Interviewer: We have a nanobody and its target, the preprotein translocase subunit SecB from Bacteroidota.

The target sequence is: MSSKKEENIEFQLINIEILESEIKAPTEPLINNIVFSFDIALEQRFNVEQELIFVICDITVFPQANPEQKLGKYRSNCIFKVNNLNKYITDNKKVNLSDNFIVTINSVALSTTRGLMFSLFKGTFLQRAILPLLDPSQYKKERNKQKPYML

The starting nanobody is: QVQLVESGGGLVQAGGSLRLSCAASERTSIPYNMGWFRQAPGKEREFVAAINMLFLGTDYADSVKGRFTISRDNNKNTISLQMNSLKPEDTAVYYCAAANSPLDASVPEYYRHWGQGTQVTVSS

The two are predicted to dock like this:
Amino acid sequence: MSSKKEENIEFQLINIEILESEIKAPTEPLINNIVFSFDIALEQRFNVEQELIFVICDITVFPQANPEQKLGKYRSNCIFKVNNLNKYITDNKKVNLSDNFIVTINSVALSTTRGLMFSLFKGTFLQRAILPLLDPSQYKKERNKQKPYML
Amino acid sequence: QVQLVESGGGLVQAGGSLRLSCAASERTSIPYNMGWFRQAPGKEREFVAAINMLFLGTDYADSVKGRFTISRDNNKNTISLQMNSLKPEDTAVYYCAAANSPLDASVPEYYRHWGQGTQVTVSS
């Protein structure tokens, strides 16, 4: 039963595109106990006529000790069909989607991208560079720290 | 390149309230974390509050917990800081910042983009 204060948004992940993937050879040999870090950004785009939301994940991988040395890049596009998307777009082209829905599609997109990056990096020097799990509740308890991965 | 613009600073009596806002110039890219830092004269810059822009989790410095609330505007890469029960020791320049790093949101070195700051003065 839907909540009496919220409408259920019907949606489905209908496609996944790989927009960019890159592994760059390091300029110097990587140390045995290297720690990888990630830059994470999202971009959201809408096509109201086709009832689509695009969640683009933009991930850069680098050594924690040398952030200027970018070792990998992954840019994915998760495409969601959202039934009656026009209902959530105002006359001023503003999006009126709930926080819970936005968090859900961002979580799906990041989880999907984690799996795509794992597949790309397997058998390479980046194979242990796994995009970490980011639970909002655990995030608060741990003061937003992530444990780095080691080779 | 992202530019951050703060607003809402000013002079207020102790016990009063202020609401700071910060807007990002680039509206298509959502940074991983946004936060507020402050610096009083002669002191080091200190963490105030942060929000994860993707998952909406928040973190606060112990000195402001229960008095300050960080929030995000769903339609914009905009954050706000509601400051209640203000004390003279809250007097500082408040800076908005953005980071793509998922590392500790309380560490200013992980933030690559900073606003110019807005003065908050709390008189006794």

How does it sit?

Designer: Numbering each chain sequentially, Ile30 in CDR1 and Asn100 in CDR3 make backbone hydrogen bonds to a target strand, at Leu42 and Ile40 respectively. In CDR2, Phe55 rests against the target's helical Asn106, Ser107 and Leu110 and its loop residue Leu134. These structures and every binding outcome are predictions, with no measurements behind them.

Interviewer: Is this binder improved by Thr28Ser + Ala105Lys + Arg112Leu?

Designer: It appears not; predicted binding worsens sharply. Thr28 in CDR1 lay against the target's Glu43, while in CDR3 Ala105 grazed its Tyr139 and Arg112 paired with its Asp39. Leucine cannot keep that salt bridge, but no reliable pose emerges to single out a cause.

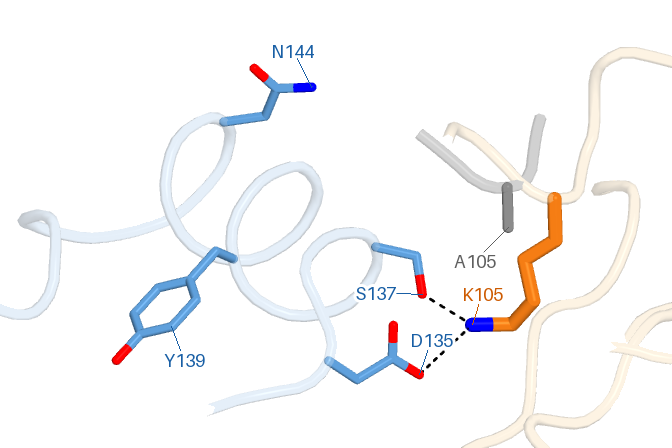
Ala105Lys near the target's Asp135, Ser137, Tyr139 and Asn144, with the old side chain gray, the new one orange and target residues blue. Each close-up shows one of several predicted models, with close polar atoms joined by dashes; some don't hold up in repeat predictions, and the text doesn't count them.

Interviewer: Does Tyr32Glu + Leu56Gly reduce affinity for the target?

Designer: Yes, predicted affinity falls steeply. Tyr32 in CDR1 covered the target's Ile40 and Leu134, and Leu56 in CDR2 met its Asp99. Both substitutions remove nonpolar surface, which may be why the model cannot settle on a placement.

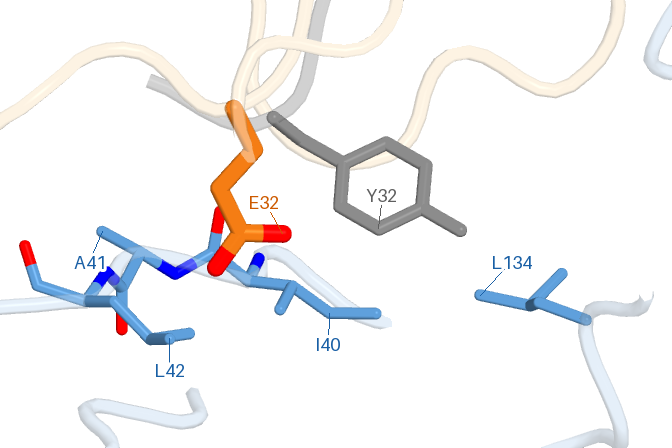
Tyr32Glu, laid onto the earlier design's pose, near the target's Ile40, Ala41, Leu42 and Leu134.

Interviewer: After Tyr32Arg + Pro102Ala, how well does it bind?

Designer: Probably far less well. The binder's Tyr32 and Pro102, in CDR3, both leaned on the target's Ile40. Replacing their rings with a charged chain and a methyl group may leave it poorly covered, though the new pose is too uncertain to tell.

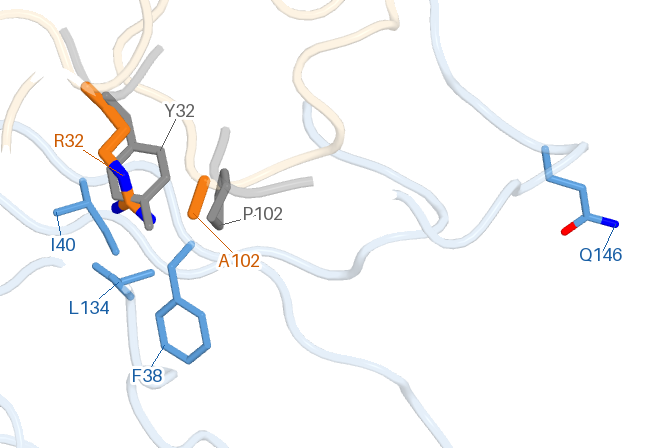
Pro102Ala and Tyr32Arg near the target's Phe38, Ile40, Leu134 and Gln146.

Interviewer: What is your best estimate for Asn100Thr + Ser101Gly: stronger, weaker or unchanged binding?

Designer: Much weaker, by this estimate, and without a dependable pose. Asn100 held the target strand at Asp39 and Ile40, while Ser101 only brushed its Phe38 and Asp39. A branched residue followed by a flexible glycine might unsettle this part of CDR3.

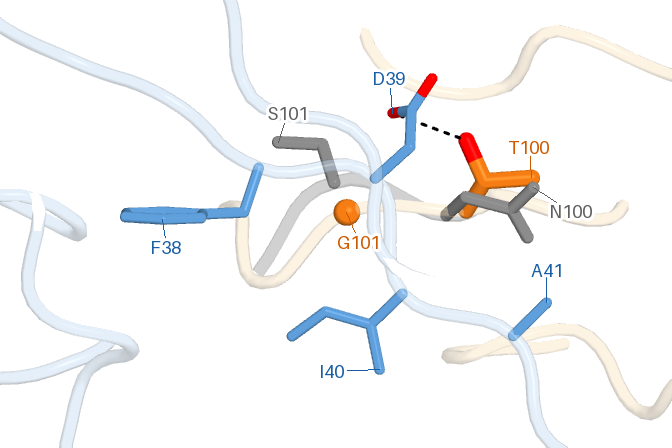
Asn100Thr and Ser101Gly beside the target's Phe38, Asp39, Ile40 and Ala41.

Interviewer: Is the binder improved by Asp59Val?

Designer: It appears so; predicted binding improves. Asp59 in CDR2 hardly reached the target's Arg143, whereas valine nestles against its Tyr139, and a nonpolar side chain plausibly suits that ring. The binder's Pro102 also gains the target's Pro132, although Thr28, Leu54 and Phe55 give up some contact. This becomes the working design.

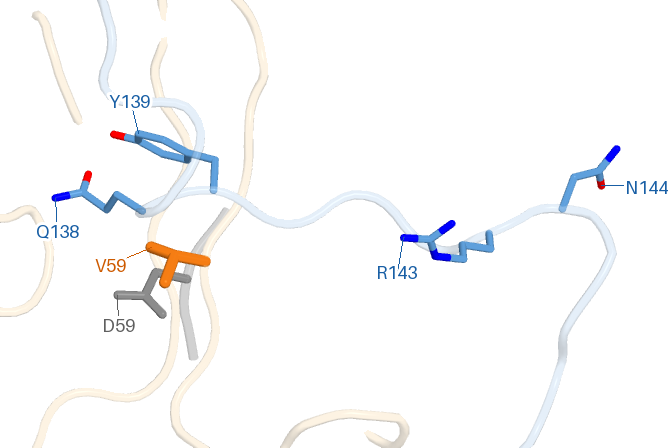
Asp59Val near the target's Gln138, Tyr139, Arg143 and Asn144.

Interviewer: Does Asn33Ala reduce its affinity?

Designer: Yes, computed affinity drops greatly. Asn33 in CDR1 hydrogen-bonded to the target's Tyr139; alanine touches it but cannot make that bond. The binder shifts, and despite new contacts elsewhere, its Ile30 and Asn100 lose packing along the target strand. The bond may help position the whole nanobody.

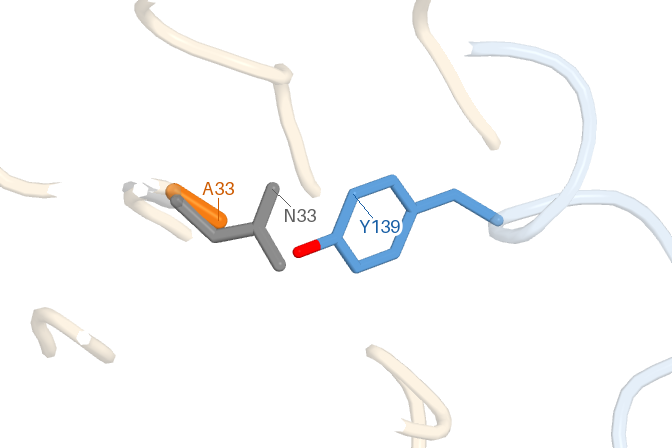
Asn33Ala beside the target's Tyr139.

Interviewer: How well does it bind after Ser29Thr + Phe55Tyr + Ala105Thr?

Designer: Probably much less well. The binder's Ser29 and Ala105 were peripheral, but Phe55 sat among the target's Asn106, Ser107, Leu110 and Leu134. An added hydroxyl could be awkward there, though with three changes and no trustworthy pose, that is conjecture.

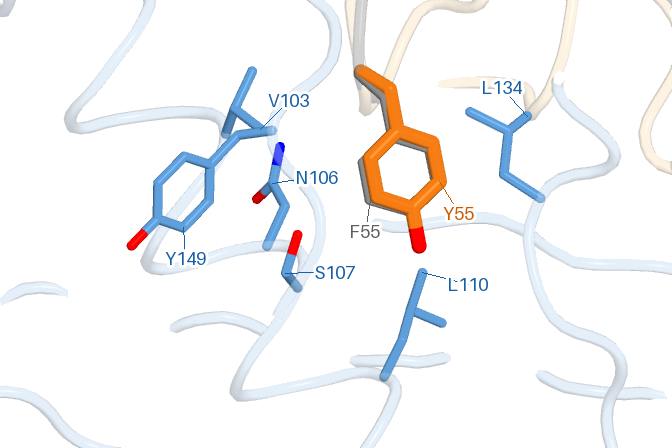
Phe55Tyr among the target's Val103, Asn106, Ser107, Leu110, Leu134 and Tyr149.

Interviewer: Would you estimate that Ser29Ile strengthens, weakens or preserves binding?

Designer: Preserves it, by this estimate. Ser29 in CDR1 skimmed the target's Ala41 and Leu42, and isoleucine lies against its Glu43. Nonpolar contact with a charged residue may offer little. The working design keeps serine.

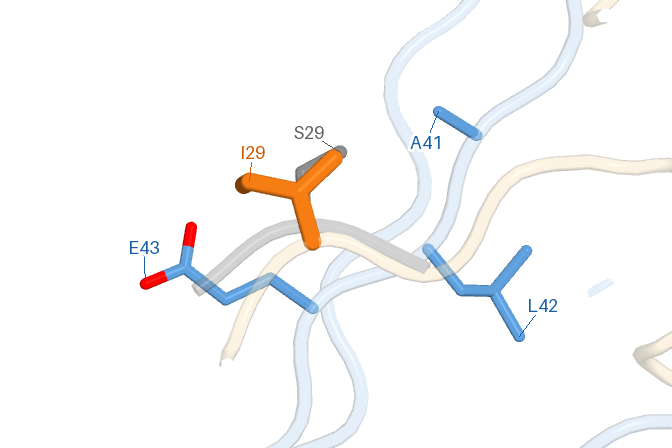
Ser29Ile beside the target's Ala41, Leu42 and Glu43.

Interviewer: Does Tyr32Ser + Ser101Asp improve the binder?

Designer: It appears not; predicted binding is far poorer, with no credible placement. Serine removes the ring that covered the target's Ile40, and aspartate puts a negative charge where the binder's Ser101 bordered the target's Asp39. Either could be responsible.

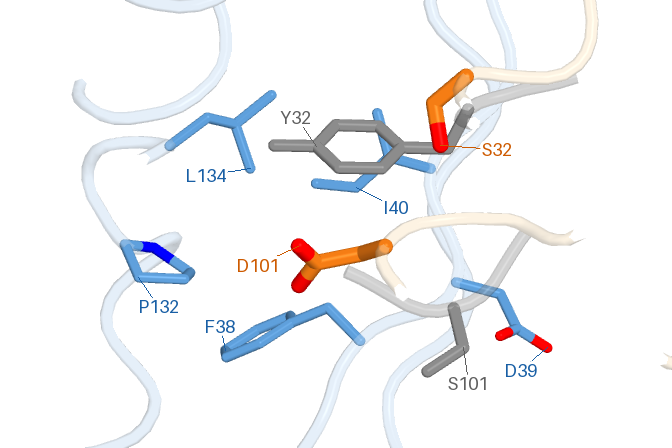
Tyr32Ser and Ser101Asp near the target's Phe38, Asp39, Ile40, Pro132 and Leu134.

Interviewer: Does Gly57Arg + Val59Trp + Asn100Lys lower affinity?

Designer: Yes, modelled affinity decreases markedly. In CDR2, Gly57 and Val59 bordered the target's Tyr139; arginine finds no steady partner, and tryptophan meets the target's Ser137 instead. Lys100 keeps the backbone bond and touches the target's Asp39, but stops packing against its Ile40. The pose shifts too, so the lost nonpolar contacts are only a possible cause.

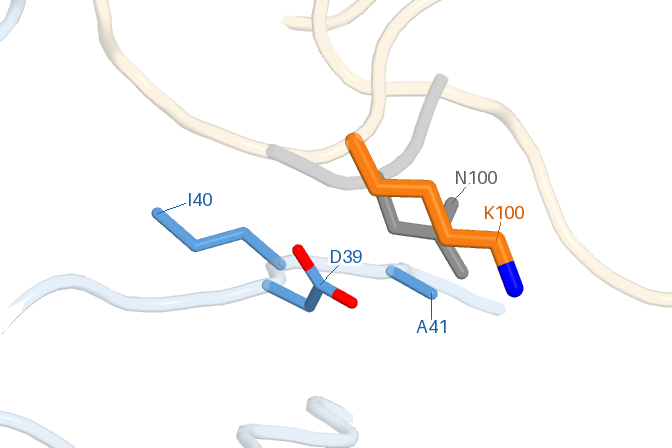
Asn100Lys beside the target's Asp39, Ile40 and Ala41.

Interviewer: And after Ile30Phe, how well does it bind?

Designer: Probably far less well. The backbone bond to the target's Leu42 survives, but isoleucine's side-chain contacts with Leu42 and Gln44 go. The binder's framework residues Asn74 and Asn75 also lose hydrogen bonds. Shape seems to matter here, since both side chains are hydrophobic.

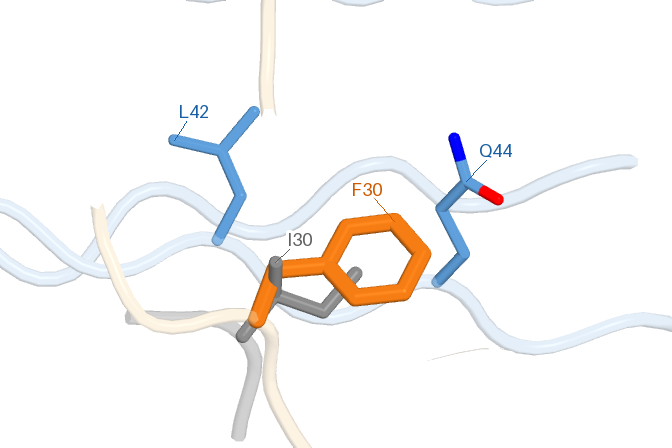
Ile30Phe beside the target's Leu42 and Gln44.

Interviewer: What is your estimate for Leu54Asp + Phe55Trp + Thr58Asp?

Designer: It weakens binding greatly, by this estimate. In CDR2, Leu54 rested on the target's Leu42, Phe55 lay by its Leu110, and Thr58 made a backbone bond with its Lys140. Charge beside leucine or an oversized ring could hurt, but no convincing pose remains to inspect.

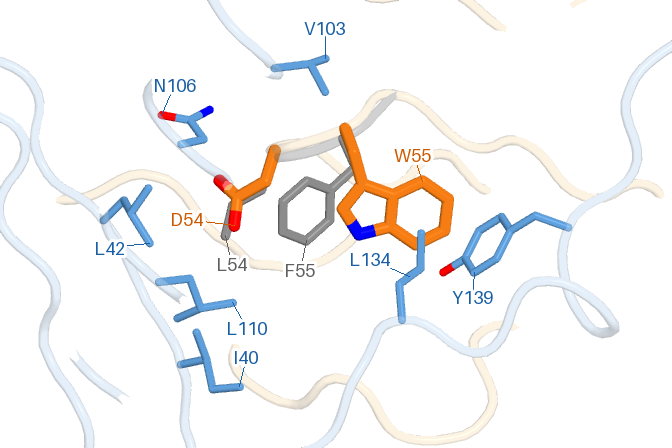
Phe55Trp and Leu54Asp, laid onto the earlier design's pose, near the target's Ile40, Leu42, Asn106, Leu110 and Leu134.

Interviewer: Is the binder improved by Gly57Val + Asn100Asp + Ser101Pro?

Designer: It appears not; predicted binding worsens. Val57 and Pro101 make only glancing contact, like the residues they replace. Asp100 retains the backbone bond but sits close to the target's Asp39, and the pose moves. Repulsion may contribute, although the variant with lysine here also fared badly, so charge alone is a poor guide.

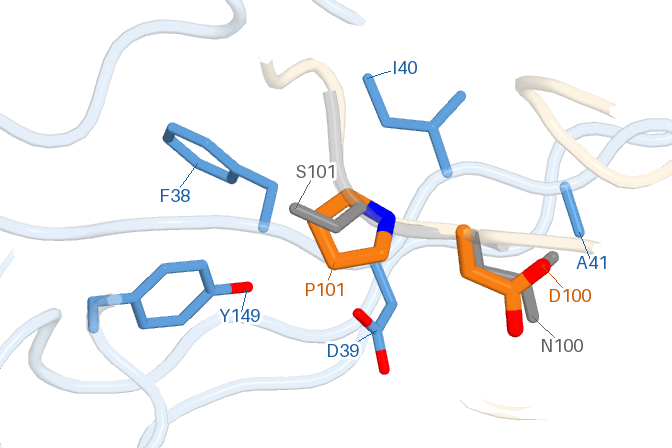
Asn100Asp and Ser101Pro near the target's Phe38, Asp39, Ile40, Ala41 and Tyr149.

Interviewer: Does Leu103Val reduce affinity?

Designer: Yes, predicted affinity falls a long way. Leu103 in CDR3 lightly touched the target's Ser37 and Gln138, and valine grazes only Gln138. The binder's Asn100 loses packing against the target's Ile40, while Ser101 gains hydrogen bonds. These contacts don't readily explain so large a drop.

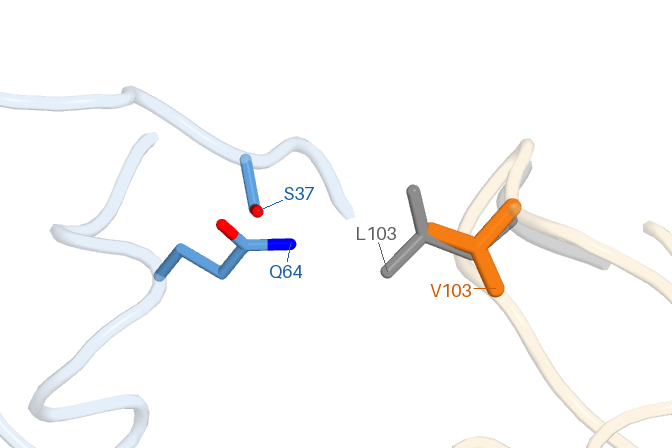
Leu103Val near the target's Ser37 and Gln64.

Interviewer: How well does it bind after Leu56Phe + Gly57Tyr?

Designer: Probably better than before. Phe56 keeps leucine's contacts with the target's Asp99 and Val103 and adds Ile102 on the same helix. Tyr57 lies against the target's Leu134 and Tyr139, where glycine offered almost nothing. The binder's Arg72 also gains a salt bridge to the target's Asp99 as Asn74 loses its bond there. The rings plausibly cover more nonpolar surface, and both join the working design, with the credit unassigned.

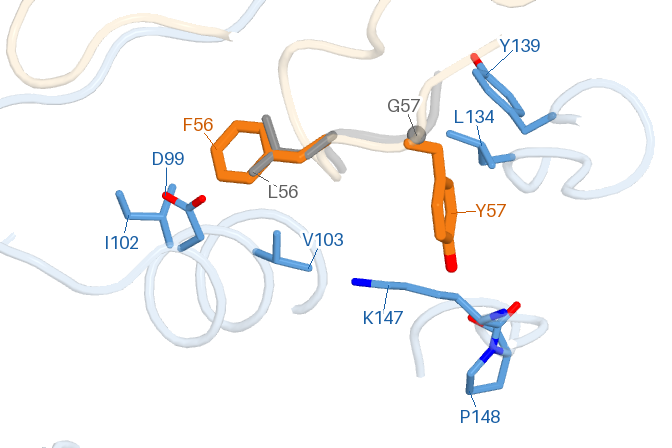
Leu56Phe and Gly57Tyr near the target's Asp99, Ile102, Val103, Leu134, Tyr139 and Lys147.

Interviewer: Would Ser29Phe + Asn100Met + Leu103Asp strengthen, weaken or preserve binding?

Designer: Strengthen it, by this estimate. Phe29 settles on the target's Ala41, which serine only skimmed. Met100 keeps asparagine's backbone bond and contacts with the target's Asp39 and Ile40, and also reaches Ala41. Asp103 stays peripheral, while the binder's Thr28 trades contact with the target's Glu43 for a backbone bond to Gln44. Fuller coverage of the strand may explain the gain, and all three are carried forward together.

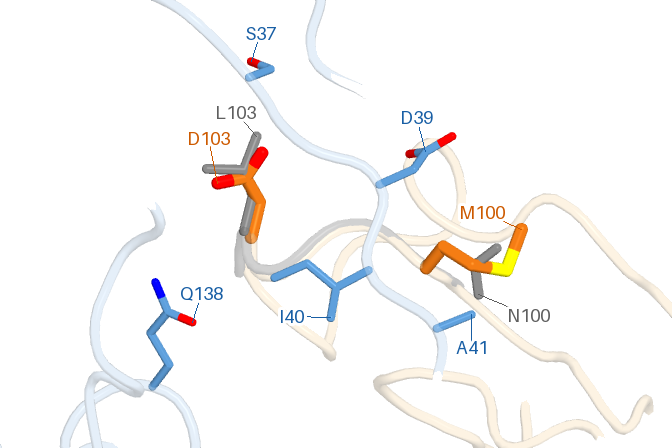
Asn100Met and Leu103Asp near the target's Ser37, Asp39, Ile40, Ala41 and Gln138.

Interviewer: Is it improved by Tyr32Arg + Asn33Phe?

Designer: It appears not; computed binding is much worse. Arg32 still touches the target's Ile40, but Phe33 loses the hydrogen bond to its Tyr139 and finds no lasting contact. The binder's Asn52 and Tyr57 also come away from the target's Leu134. As with alanine at 33, the missing bond is a likely contributor.

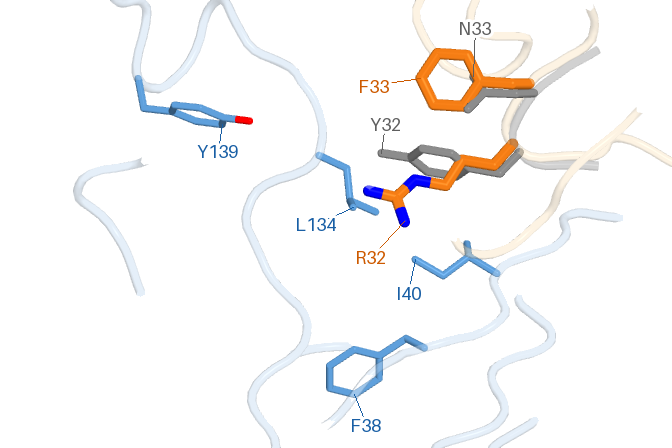
Tyr32Arg and Asn33Phe near the target's Phe38, Ile40, Leu134 and Tyr139.

Interviewer: Does Phe55Leu + Asp103Tyr reduce affinity?

Designer: Yes, predicted affinity decreases heavily. Leu55 keeps the target's Leu134 and meets its Val103, but gives up Ser107 and Leu110. Tyr103, like aspartate, merely brushes the target, and the binder's Tyr57 loses the target's Lys147. Leucine may underfill phenylalanine's site, though its effect isn't isolated.

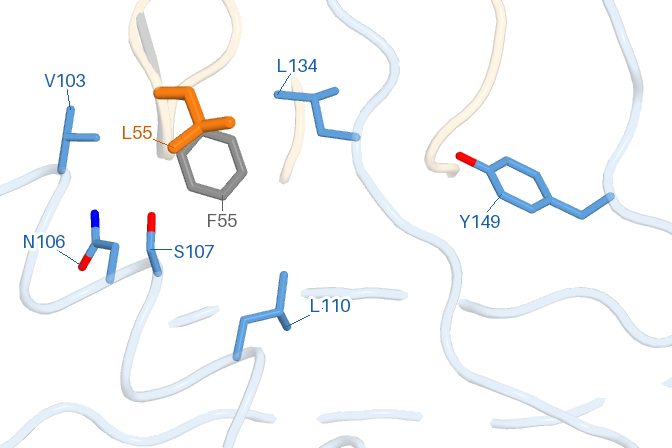
Phe55Leu among the target's Val103, Asn106, Ser107, Leu110, Leu134 and Tyr149.

Interviewer: Which design comes out best overall?

Designer: The one carrying Ser29Phe + Leu56Phe + Gly57Tyr + Asp59Val + Asn100Met + Leu103Asp. It is predicted to bind far better than the start, with a confidently modelled interface.

Its sequence is: QVQLVESGGGLVQAGGSLRLSCAASERTFIPYNMGWFRQAPGKEREFVAAINMLFFYTVYADSVKGRFTISRDNNKNTISLQMNSLKPEDTAVYYCAAAMSPDDASVPEYYRHWGQGTQVTVSS

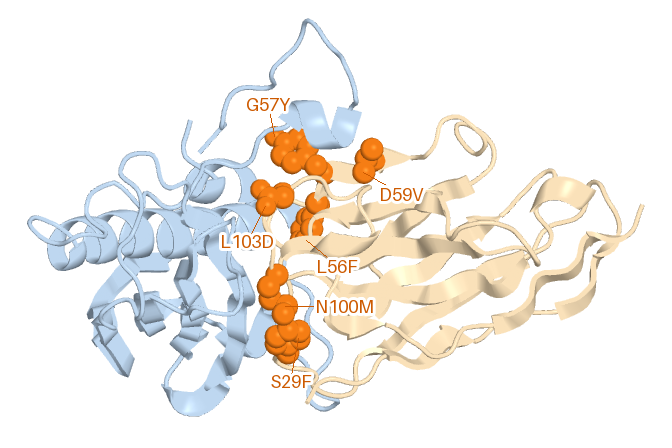
The final complex, with the target pale blue, the binder pale orange and side chains that differ from the start as orange spheres.

Interviewer: What does this target want from a binder?

Designer: The predictions favor backbone bonds from binder positions 28, 30 and 100 to the target strand between Ile40 and Gln44, with well-fitted nonpolar side chains alongside: isoleucine at 30 and, as part of a combined change, phenylalanine at 29 and methionine at 100. Tyr32 and Pro102 cover the target's Ile40, and Arg112 pairs with its Asp39.

In CDR2, they favor keeping Leu54 and Phe55, with aromatic rings at 56 and 57 against the target's Ile102, Val103 and Leu134. Around the target's Tyr139, they favor a hydrogen-bonding asparagine at binder position 33 and a small hydrophobic residue at 59.

They argue against alanine at 33, phenylalanine at 30 and valine at 103, each tested alone. Replacing Tyr32 or Phe55, or putting a charge at 100, also looks best avoided, though that evidence comes only from combined substitutions.